# Binding UPF0336 protein Acel_0288: a residue-by-residue look at one minibinder

The residue to notice first is a phenylalanine in the middle of a target strand, its side chain facing the binder and its neighbours' backbone free to pair with another strand. The target is UPF0336 protein Acel_0288 from *Acidothermus*, and the binder is a 64-residue minibinder. Everything below, contacts and outcomes alike, is a structure prediction model's opinion of the interface, not a bench result, and whether any of these designs really binds is unknown.

Target sequence: MPAADLVGRSFAPDFPYEVSRSKIREFAAAIGDRHPAYHDVAAAQSLGHPDLVAPPTFAIVATLPASEQLVRDLGLDFASVVHGDQRFTLNRPIYAGDVLHVTVTVERARAVAGNTILTTRSDITDAARQPVGAAYTTLVIRESA

Starting binder sequence: MKRRPVTMTGKTKDGKAILRLEIEYFDGEPLTEEEIKNIMRSVLYVFYGVPPEEEIEVTVEDEQ

Backbone model:
């Protein structure tokens, strides 16, 4: 199948991602980031946030599963994925209580030496349909023999 | 006024996880060295499972 036929293919999960305090704390702890606004609601509120604020790259928690499903829907083996470049364009912070709608789309696709190289764009909107951010991921995926 | 994206490369000491990351941030304040390292750790964690105690090297690309 020509790689160009993959461009424009998309996936959106059936349910939005509901951002919890517990997941924000887990994410921050897993990266060793002890910034109080990621862990303590009162600390986050003293800085002007409505609730816990997520670390800036937290969006990847919501977008990666959608990307994985898109890759599987394309008939490609996500277990063979090598992650290349990652880019974020963030419009606002993510907070506990946010409800995130994700759509991932193949923006570019190339076939090179038995690999498929995809660039995906994940658009993230909130419950009010306002943009939260976008994530761009380059994936190198070995095609099945 | 216009923010420039920050581009960084992060890798584990053993070289098994290497990632180039660009982030365009919504607020205009400069990122500190600690913030840059934590940003890279978060993506290395999600993509490769790199734990916080593992040494990583982060290089910021020249964004003159």
């Amino acid at each position: 199948m020509p790689a160009a036929d993959l461009v424009g293919r998309s996936f959106a999960p059936d349910f939005p991602y509901e951002v919890s305090r517990s997941k924000i704390r887990e994410f921050a702890a897993a990266i060793g980031d002890r910034h109080p606004a990621y862990h303590d609601v009162a600390a986050a509120q003293s800085l002007g946030h409505p609730d816990l604020v997520a670390p800036p790259t937290f969006a990847i928690v919501a977008t990666l599963p959608a990307s994985e499903q898109l890759v599987r829907d394309l008939g490609l083996d996500f277990a063979s994925v090598v992650h290349g470049d990652q880019r974020f364009t963030l419009n606002r912070p993510i907070y506990a209580g946010d409800v995130l709608h994700v759509t991932v789309t193949v923006e570019r696709a190339r076939a090179v030496a038995g690999n498929t190289i995809l660039t995906t764009r994940s658009d993230i909107t909130d419950a009010a349909r306002q943009p939260v951010g976008a994530a761009y991921t380059t994936l190198v995926i070995r095609e099945s023999a | 006024m216009k923010r420039r994206p920050v581009t960084m490369t992060g890798k584990t000491k053993d070289g098994k996880a290497i990632l180039r990351l660009e982030i365009e941030y919504f607020d205009g304040e400069p990122l500190t060295e600690e913030e840059i390292k934590n940003i890279m750790r978060s993506v290395l964690y999600v993509f490769y499972g790199v734990p916080p105690e593992e040494e990583i090297e982060v290089t910021v690309e020249d964004e003159q």

That phenylalanine is the target's F88. In the starting model, the binder's second strand (R20 to Y25) paired with target strand residues Q86 to L90, placing L21 and I23 against F88. The binder's first helix (N38 to Y48) covered a second surface, made of the target's F27, A30, I31, P56, T57 and I60. Two loop residues finished the contact: F26 near the target's L90 to P93, and P52 near A30 to G32.

Each mutant below was built on the incumbent, meaning the best design up to that point.

## L21M/R41F

L21, in the binder's second strand, packed against the target's Q86 and F88. R41, in the helix, lay against the target's I31. This mutant replaced them with methionine and phenylalanine.

The modeled complex suggested that L21M/R41F, versus the incumbent, would loosen binding to the target by a wide margin. The incumbent stayed. The model settled on no reliable placement, so there were no new contacts to read. Both replacements were hydrophobic, so lost greasiness is not an obvious culprit, and the two effects can't be separated.

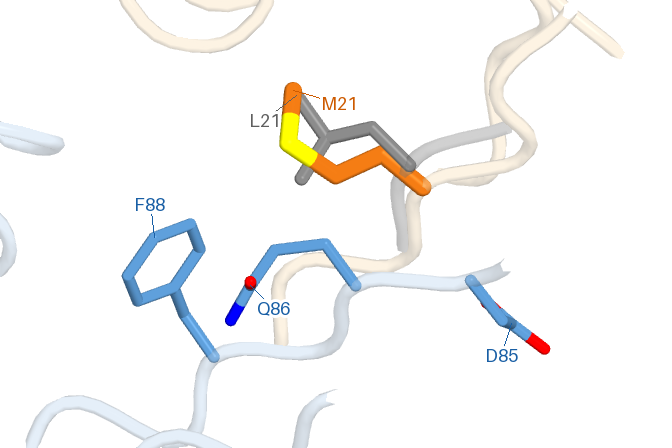
Close-up of L21M, with the old side chain in gray, the new one in orange and target residues D85, Q86 and F88 in blue. Dashes in these pictures mark polar contacts in a single prediction; only those that persist from model to model count as bonds in the text.

## F47L/P52Y

F47, late in the helix, touched the target's I60, L64, H83 and Q86. P52, in the loop after the helix, sat on A30, I31 and G32. Leucine replaced the first and tyrosine the second.

Judged on binding to the target, the F47L/P52Y mutant was predicted to bind less strongly than the incumbent, which was kept. L47 held on to I60, L64 and H83 but lost Q86, while Y52 kept all of P52's contacts. Elsewhere, I23 came away from L90 and F26 lost its backbone hydrogen bond there. Leucine has no aromatic ring, which may be why it covered less of this spot.

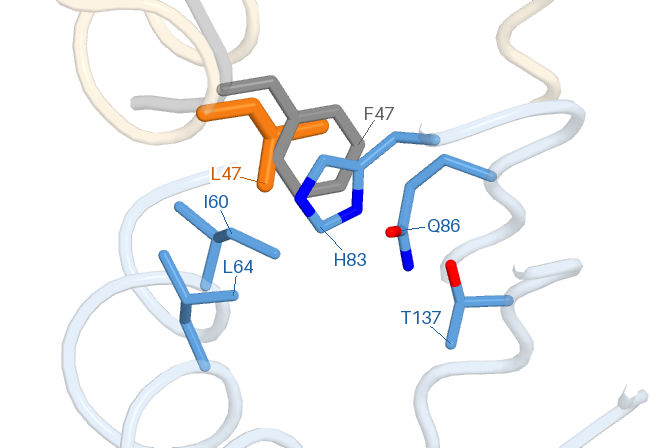
Close-up of F47L beside target residues I60, L64, H83, Q86 and T137.

## E24L/P52L

E24, in the second strand, made backbone hydrogen bonds to the target's F88 and L90. P52 was again the loop residue over A30, I31 and G32. Both became leucine.

Probably, E24L/P52L would leave the binder holding the target far less tightly, so the incumbent carried on. No trustworthy pose came out, and the contacts can't say which leucine mattered. E24's listed bonds came from its backbone, which leucine also has, so the loss isn't explained by simple removal of a bonding group.

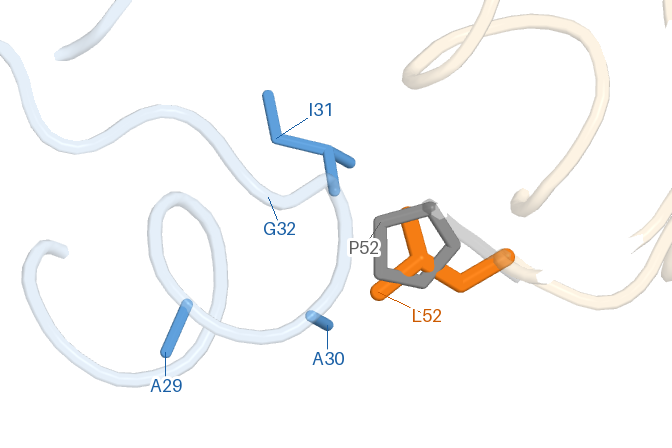
Close-up of P52L beside target residues A29, A30, I31 and G32.

## F26E/S42A

F26 packed on the target's L90, N91, R92 and P93 and made a backbone hydrogen bond to L90. S42, in the helix, packed on F27 and I31 and hydrogen-bonded to T57. Glutamate and alanine took their places.

With F26E/S42A made, binding to the target was predicted to be much poorer, and the incumbent was retained. The model gave no dependable arrangement for either new residue. A plausible reason is that the pair put a charge where an aromatic ring had met L90 and P93, and also removed the hydroxyl facing T57. The two losses can't be weighed separately.

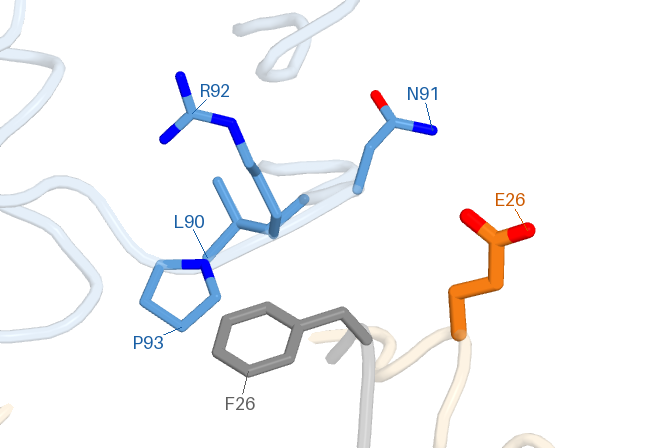
Close-up of F26E, laid onto the earlier design's pose, beside target residues L90, N91, R92 and P93.

## E22M/Y48S/P52G

E22, in the second strand, made backbone hydrogen bonds to the target's Q86 and F88, and its side chain lay along R87. Y48, at the end of the helix, hydrogen-bonded to the backbone of H83. P52 covered A30, I31 and G32. The replacements were methionine, serine and glycine.

The modeled complex suggested that E22M/Y48S/P52G, versus the incumbent, would greatly loosen binding to the target. The incumbent was unchanged. Again there was no pose firm enough to interpret. Methionine gives up the negative charge beside the target's R87, a likely cost, but two other contact residues shrank at the same time.

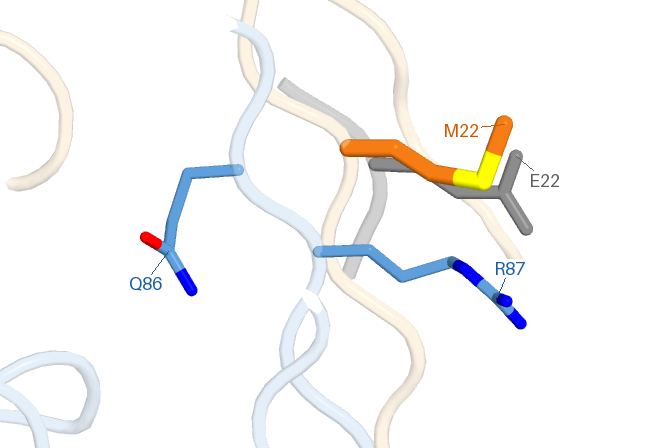
Close-up of E22M beside target residues Q86 and R87.

## E24T/F26E/Y48F

This mutant combined threonine at E24 (backbone bonds to F88 and L90), glutamate at F26 (packed on L90 to P93, with a backbone bond to L90) and phenylalanine at Y48 (hydrogen-bonded to H83's backbone).

Judged on binding to the target, it was predicted to bind less strongly than the incumbent, which stayed in place. T24 kept both backbone bonds. E26 retained only N91, and F48 made just a glancing contact with H83. The charged side chain at 26 again seems a poor partner for the greasy L90 and P93, though Y48F may have contributed to the drop.

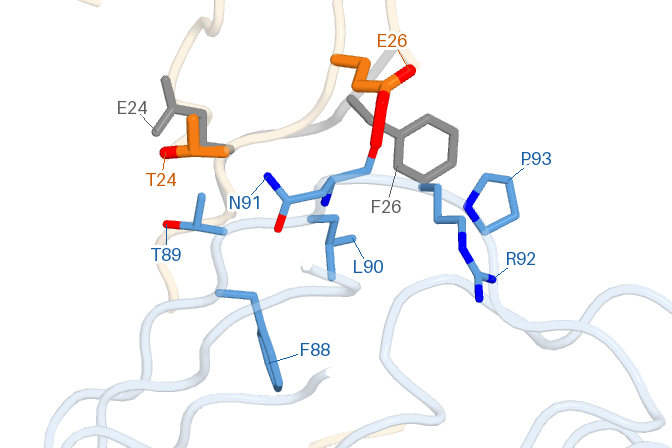
Close-up of F26E and E24T beside target residues F88, T89, L90, N91, R92 and P93.

## V43M/Y48F

V43, mid-helix, packed on the target's T57, Q86 and F88. Y48 still had its hydrogen bond to the backbone of H83. Methionine and phenylalanine replaced them.

Probably, V43M/Y48F would leave the binder holding the target more tightly, and this mutant became the new incumbent. M43 kept all three of V43's partners and added I60, while F48 only grazed H83. The longer methionine side chain probably filled more of the space between the helix and the target strand. The share owed to Y48F is unknown, since the two changes came together.

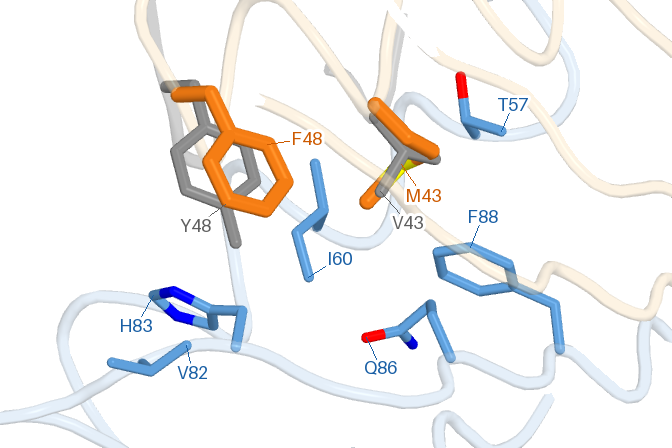
Close-up of V43M and Y48F beside target residues T57, I60, V82, H83, Q86 and F88.

## E24A/Y45W/F48I

In the incumbent, E24 paired with F88 and L90 through its backbone and packed on T89. Y45, on the helix, touched A30, and the newly carried F48 grazed H83. Alanine, tryptophan and isoleucine came in.

With E24A/Y45W/F48I made, binding to the target was predicted to be much poorer, so the incumbent held. A24 kept every contact, and W45 gained F27 and I31. I48 lost its touch on H83, M43 left Q86, and P52 left I31. A bulky tryptophan may have disturbed its neighbours, but the contacts don't account for so large a drop.

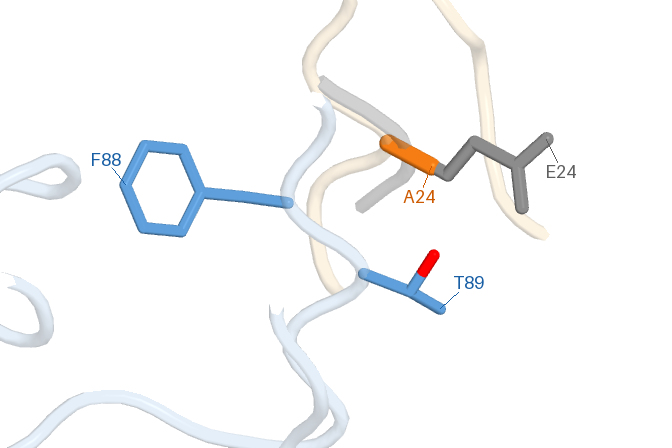
Close-up of E24A beside target residues F88 and T89.

## Y25L/I39M/F47Y

Y25, at the end of the second strand, packed on the target's P56 and L90. I39, early in the helix, touched P56. F47 sat against I60, H83 and Q86. They became leucine, methionine and tyrosine.

The modeled complex suggested that Y25L/I39M/F47Y, versus the incumbent, would tighten binding to the target. It took over as the incumbent. L25 kept both partners, M39 added T57, and Y47 kept its packing while gaining a hydrogen bond to Q86. L19 also now reached D85 and Q86, and R20 gained a backbone bond to G84. Tyrosine's hydroxyl suits a polar partner like Q86, a likely part of the gain, though none of the three was tested alone.

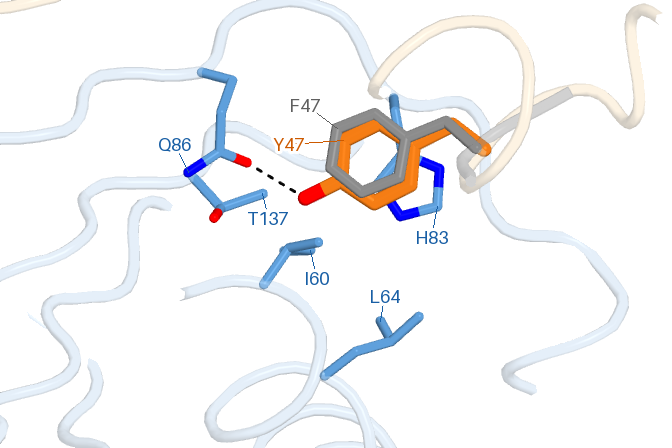
Close-up of F47Y beside target residues I60, L64, H83, Q86 and T137.

## L19Q/M39I

L19, at the start of the second strand, packed on the target's H83, D85 and Q86. M39 packed on P56 and T57. Glutamine replaced the first, and the second went back to isoleucine.

Judged on binding to the target, L19Q/M39I was predicted to bind about as strongly as the incumbent, which was not displaced. Q19 swapped its packing for a side-chain hydrogen bond to the backbone of G84, and I39 kept only P56. R20's backbone bond to G84 disappeared, as did M43's contact with Q86 and Y47's with I60. Glutamine's polar group may have made up for some lost packing.

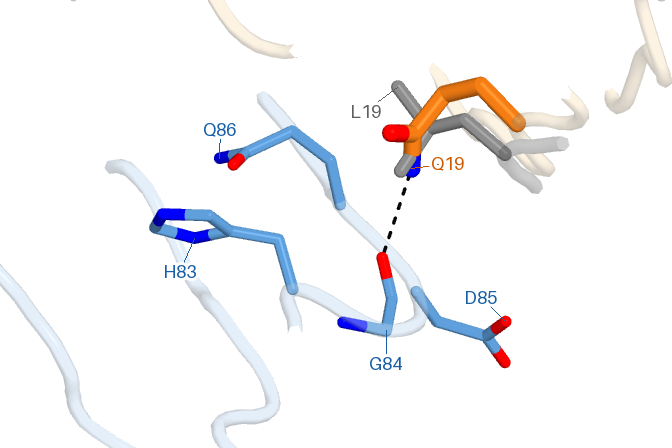
Close-up of L19Q beside target residues H83, G84, D85 and Q86.

## P5K/I23V

P5, in the binder's first strand, had no steady contact with the target. I23, in the second strand, packed on F88. Lysine and valine replaced them.

Probably, P5K/I23V would leave the binder holding the target more tightly, and it became the incumbent. K5 still touched nothing, and V23 made only light contact with P56 and F88. Elsewhere, R3 gained a side-chain hydrogen bond to the backbone of L90, and L19 reached G84. Those small additions may have helped, but the contacts at the two changed positions don't explain the improvement.

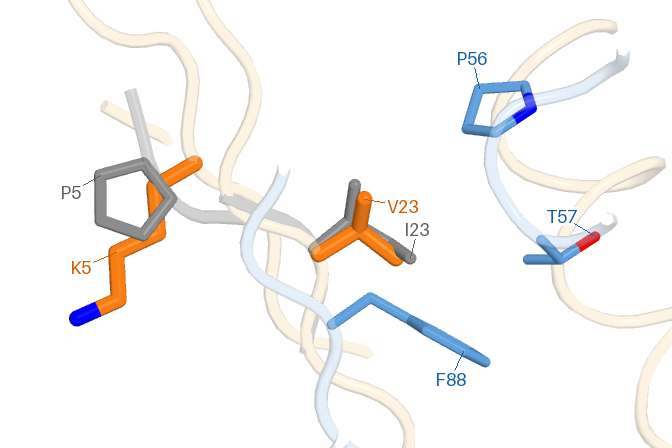
Close-up of I23V and P5K beside target residues P56, T57 and F88.

## L19E/M43F

L19 now packed on the target's G84, D85 and Q86, and M43 on T57, I60, Q86 and F88. Glutamate and phenylalanine went in.

With L19E/M43F made, binding to the target was predicted to be comparable, and the incumbent stayed. E19 lost steady contact, plausibly because its negative charge is unwelcome near the target's D85. F43 kept all four of M43's partners. R3 and R20 lost polar contacts with L90, G84 and D85, while Y45, V46 and Y47 picked up extra packing on F27 and L64.

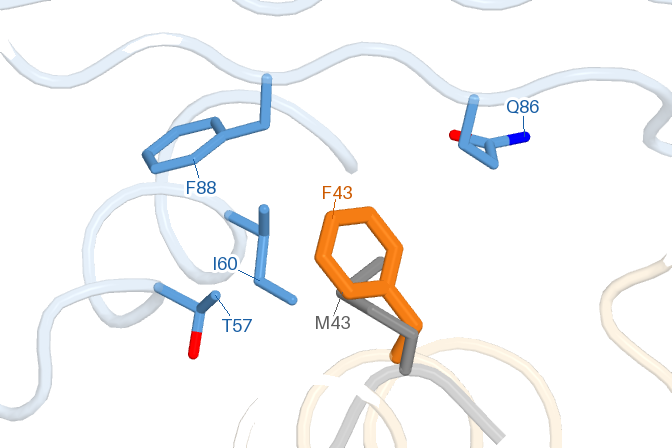
Close-up of M43F beside target residues T57, I60, Q86 and F88.

## L19D/E24A

L19 was changed again, this time to aspartate, from its packing on G84, D85 and Q86. E24, paired with F88 and L90 and resting on T89, became alanine.

The modeled complex suggested that L19D/E24A, versus the incumbent, would not change binding to the target. No change was carried forward. D19 barely reached G84, while A24 kept every contact E24 had made. R3 and R20 lost the same polar contacts as in the previous mutant. Position 24 appears to work mainly through its backbone, which alanine leaves intact.

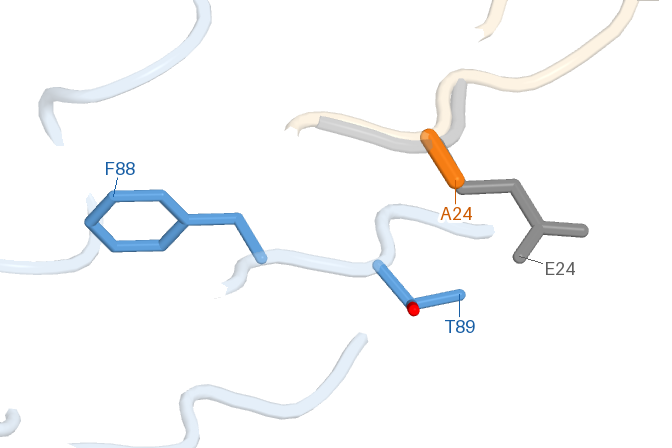
Close-up of E24A beside target residues F88 and T89.

## E24D/F26L

E24 had the same partners as before. F26 packed on L90, N91, R92 and P93 and bonded through its backbone to L90. Aspartate and leucine replaced them.

Judged on binding to the target, E24D/F26L was predicted to bind about as strongly as the incumbent, which kept its place. D24 preserved all of E24's contacts. L26 kept the backbone bond but packed only on N91, and E22 lost its salt bridge with R87. Leucine is smaller than phenylalanine, which fits the reduced packing, yet it remains hydrophobic, which may be why the loss cost little.

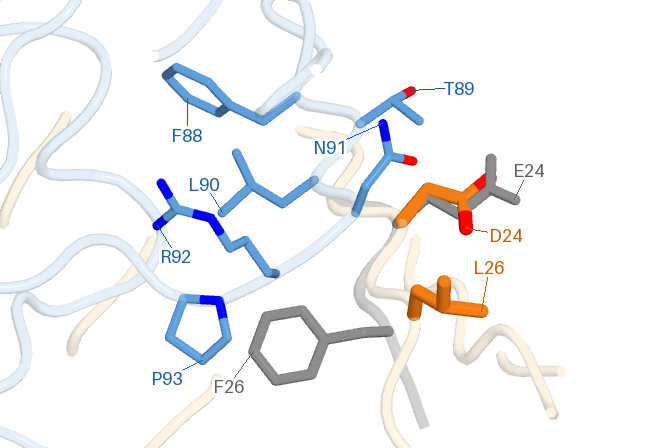
Close-up of F26L and E24D beside target residues F88, T89, L90, N91, R92 and P93.

## K37E/P52K/D62S

K37, on the helix, and D62, in the third strand, had no steady target contact. P52 packed on A30 and I31. Glutamate, serine and lysine replaced them, with lysine at 52.

Probably, K37E/P52K/D62S would leave the binder holding the target just as tightly, so the incumbent remained. K52 kept A30 and I31, and the other two new residues still touched nothing. F26 lost its packing on L90, R92 and P93. Lysine's long carbon chain can rest on greasy residues, a likely reason it was tolerated.

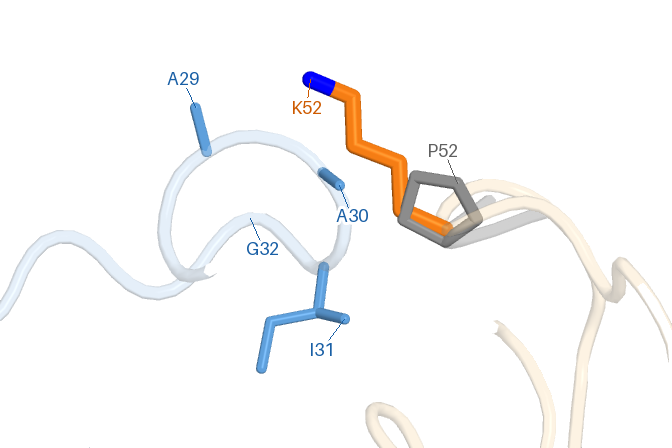
Close-up of P52K beside target residues A29, A30, I31 and G32.

## L21Y/N38I/F48Y

L21 packed on the target's Q86 and F88. N38, at the start of the helix, hydrogen-bonded to D33 and packed on it. F48 grazed H83. They became tyrosine, isoleucine and, restoring the original residue, tyrosine.

With L21Y/N38I/F48Y made, binding to the target was predicted to be much poorer, and the incumbent was kept. No reliable pose emerged. Isoleucine's side chain can't hydrogen-bond to D33, which probably hurt, but the larger residue at 21 is an equally open suspect.

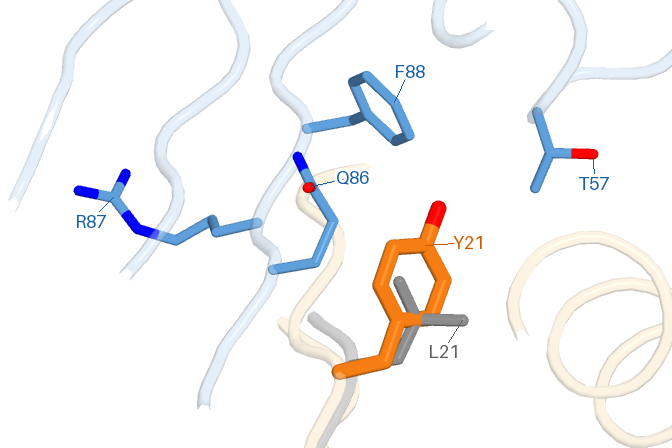
Close-up of L21Y beside target residues T57, Q86, R87 and F88.

## R3K/M43Y

R3, in a loop near the start of the chain, used its side chain to hydrogen-bond to the backbone of L90. M43 packed on T57, I60, Q86 and F88. Lysine and tyrosine replaced them.

The modeled complex suggested that R3K/M43Y, versus the incumbent, would loosen binding to the target. The incumbent stood. K3 made no steady contact, and Y43 lost F88. R20 lost its bonds to G84 and D85, and L21 also came off F88. Tyrosine's polar hydroxyl may fit poorly in this mostly greasy spot.

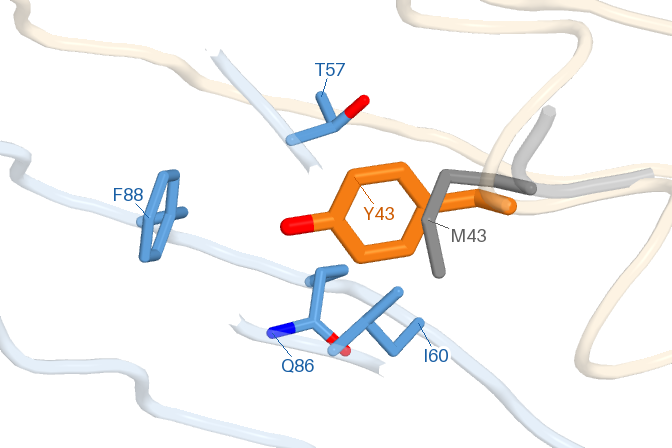
Close-up of M43Y beside target residues T57, I60, Q86 and F88.

## L19W/M39H

L19 packed on G84, D85 and Q86, and M39 on P56 and T57. Tryptophan and histidine replaced them.

Judged on binding to the target, L19W/M39H was predicted to bind far less strongly than the incumbent, which stayed. W19 actually gained contacts, adding H83 and L139, and H39 hydrogen-bonded to T57. But the whole pose shifted: E24 lost both backbone bonds, L25 left L90, and E35 ended up near the like-charged D33. Tryptophan's bulk may have pushed the strands apart, though histidine could share the blame.

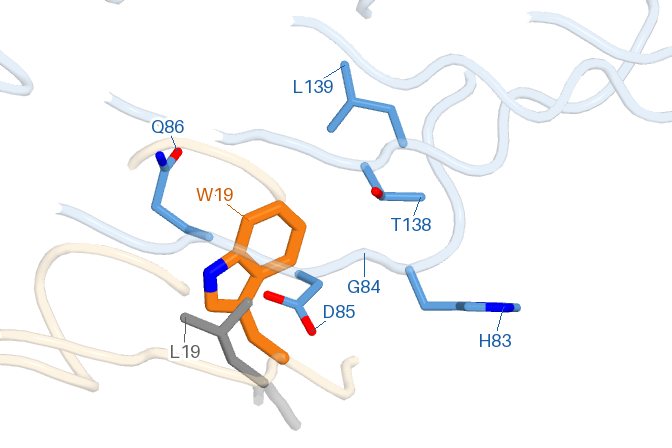
Close-up of L19W beside target residues H83, G84, D85, Q86, T138 and L139.

## L21F/E24A/R41K

L21 packed on Q86 and F88, E24 paired with F88 and L90 and rested on T89, and R41 lay on I31. Phenylalanine, alanine and lysine came in.

Probably, L21F/E24A/R41K would leave the binder holding the target far less tightly, and the incumbent was not replaced. F21 kept Q86 and F88 and added T57, and A24 lost nothing. K41 barely reached I31, and R3 lost its bond to L90. A bigger ring at 21 may crowd the interface, but the visible losses look too small for the size of the drop.

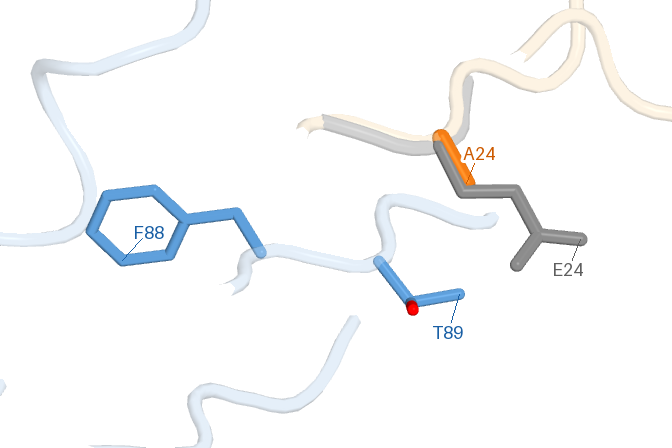
Close-up of E24A beside target residues F88 and T89.

## The final design

The overall best was the P5K/I23V mutant, which also carried V43M, Y48F, Y25L, I39M and F47Y. It was predicted to bind far more strongly than the starting design.

Final binder sequence: MKRRKVTMTGKTKDGKAILRLEVELFDGEPLTEEEIKNMMRSMLYVYFGVPPEEEIEVTVEDEQ

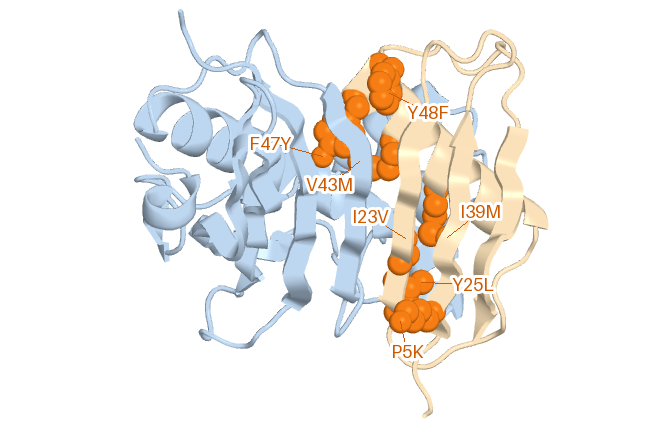
The whole final complex, with the target in pale blue, the binder in pale orange and the side chains that differ from the start shown as orange spheres.

## What this target wants from a binder

The predictions favored a strand that pairs with the target's G84 to L90. Backbone bonds from R20, E22, E24 and F26 carried much of that pairing. At 24, alanine and aspartate each appeared in a mutant predicted to match the incumbent, so the side chain there looks flexible as long as the pairing survives.

L21, facing Q86 and F88, is best left as leucine: methionine, tyrosine and phenylalanine all came with large predicted losses, though never alone. Next to it, 19 accepted leucine, glutamine, glutamate or aspartate, while tryptophan came with a shifted pose. An acid at 22 makes sense opposite R87.

On the helix, 43 favored a fairly long hydrophobic residue. Methionine served well and phenylalanine held level, whereas tyrosine came with a loss. At 47, an aromatic residue looks best, and tyrosine can also bond to Q86. At 39, methionine and isoleucine were about equal. N38 beside D33, S42 beside T57 and R41 beside I31 are sensible to keep, but each was changed only alongside other contact residues.

In the loops, 26 wants a hydrophobic residue, phenylalanine or leucine, and glutamate is the one to avoid. At 52, proline and lysine both seemed workable. Tyrosine, leucine and glycine there appeared only in weaker mutants, with other changes that could be to blame.

The broader lesson is that more contacts did not guarantee a better prediction: W45, W19 and F21 all gained some in mutants that fell far behind. For this target, the predictions favored keeping the strand pairing intact and filling the helix side with flexible or aromatic residues that fit without forcing a shift.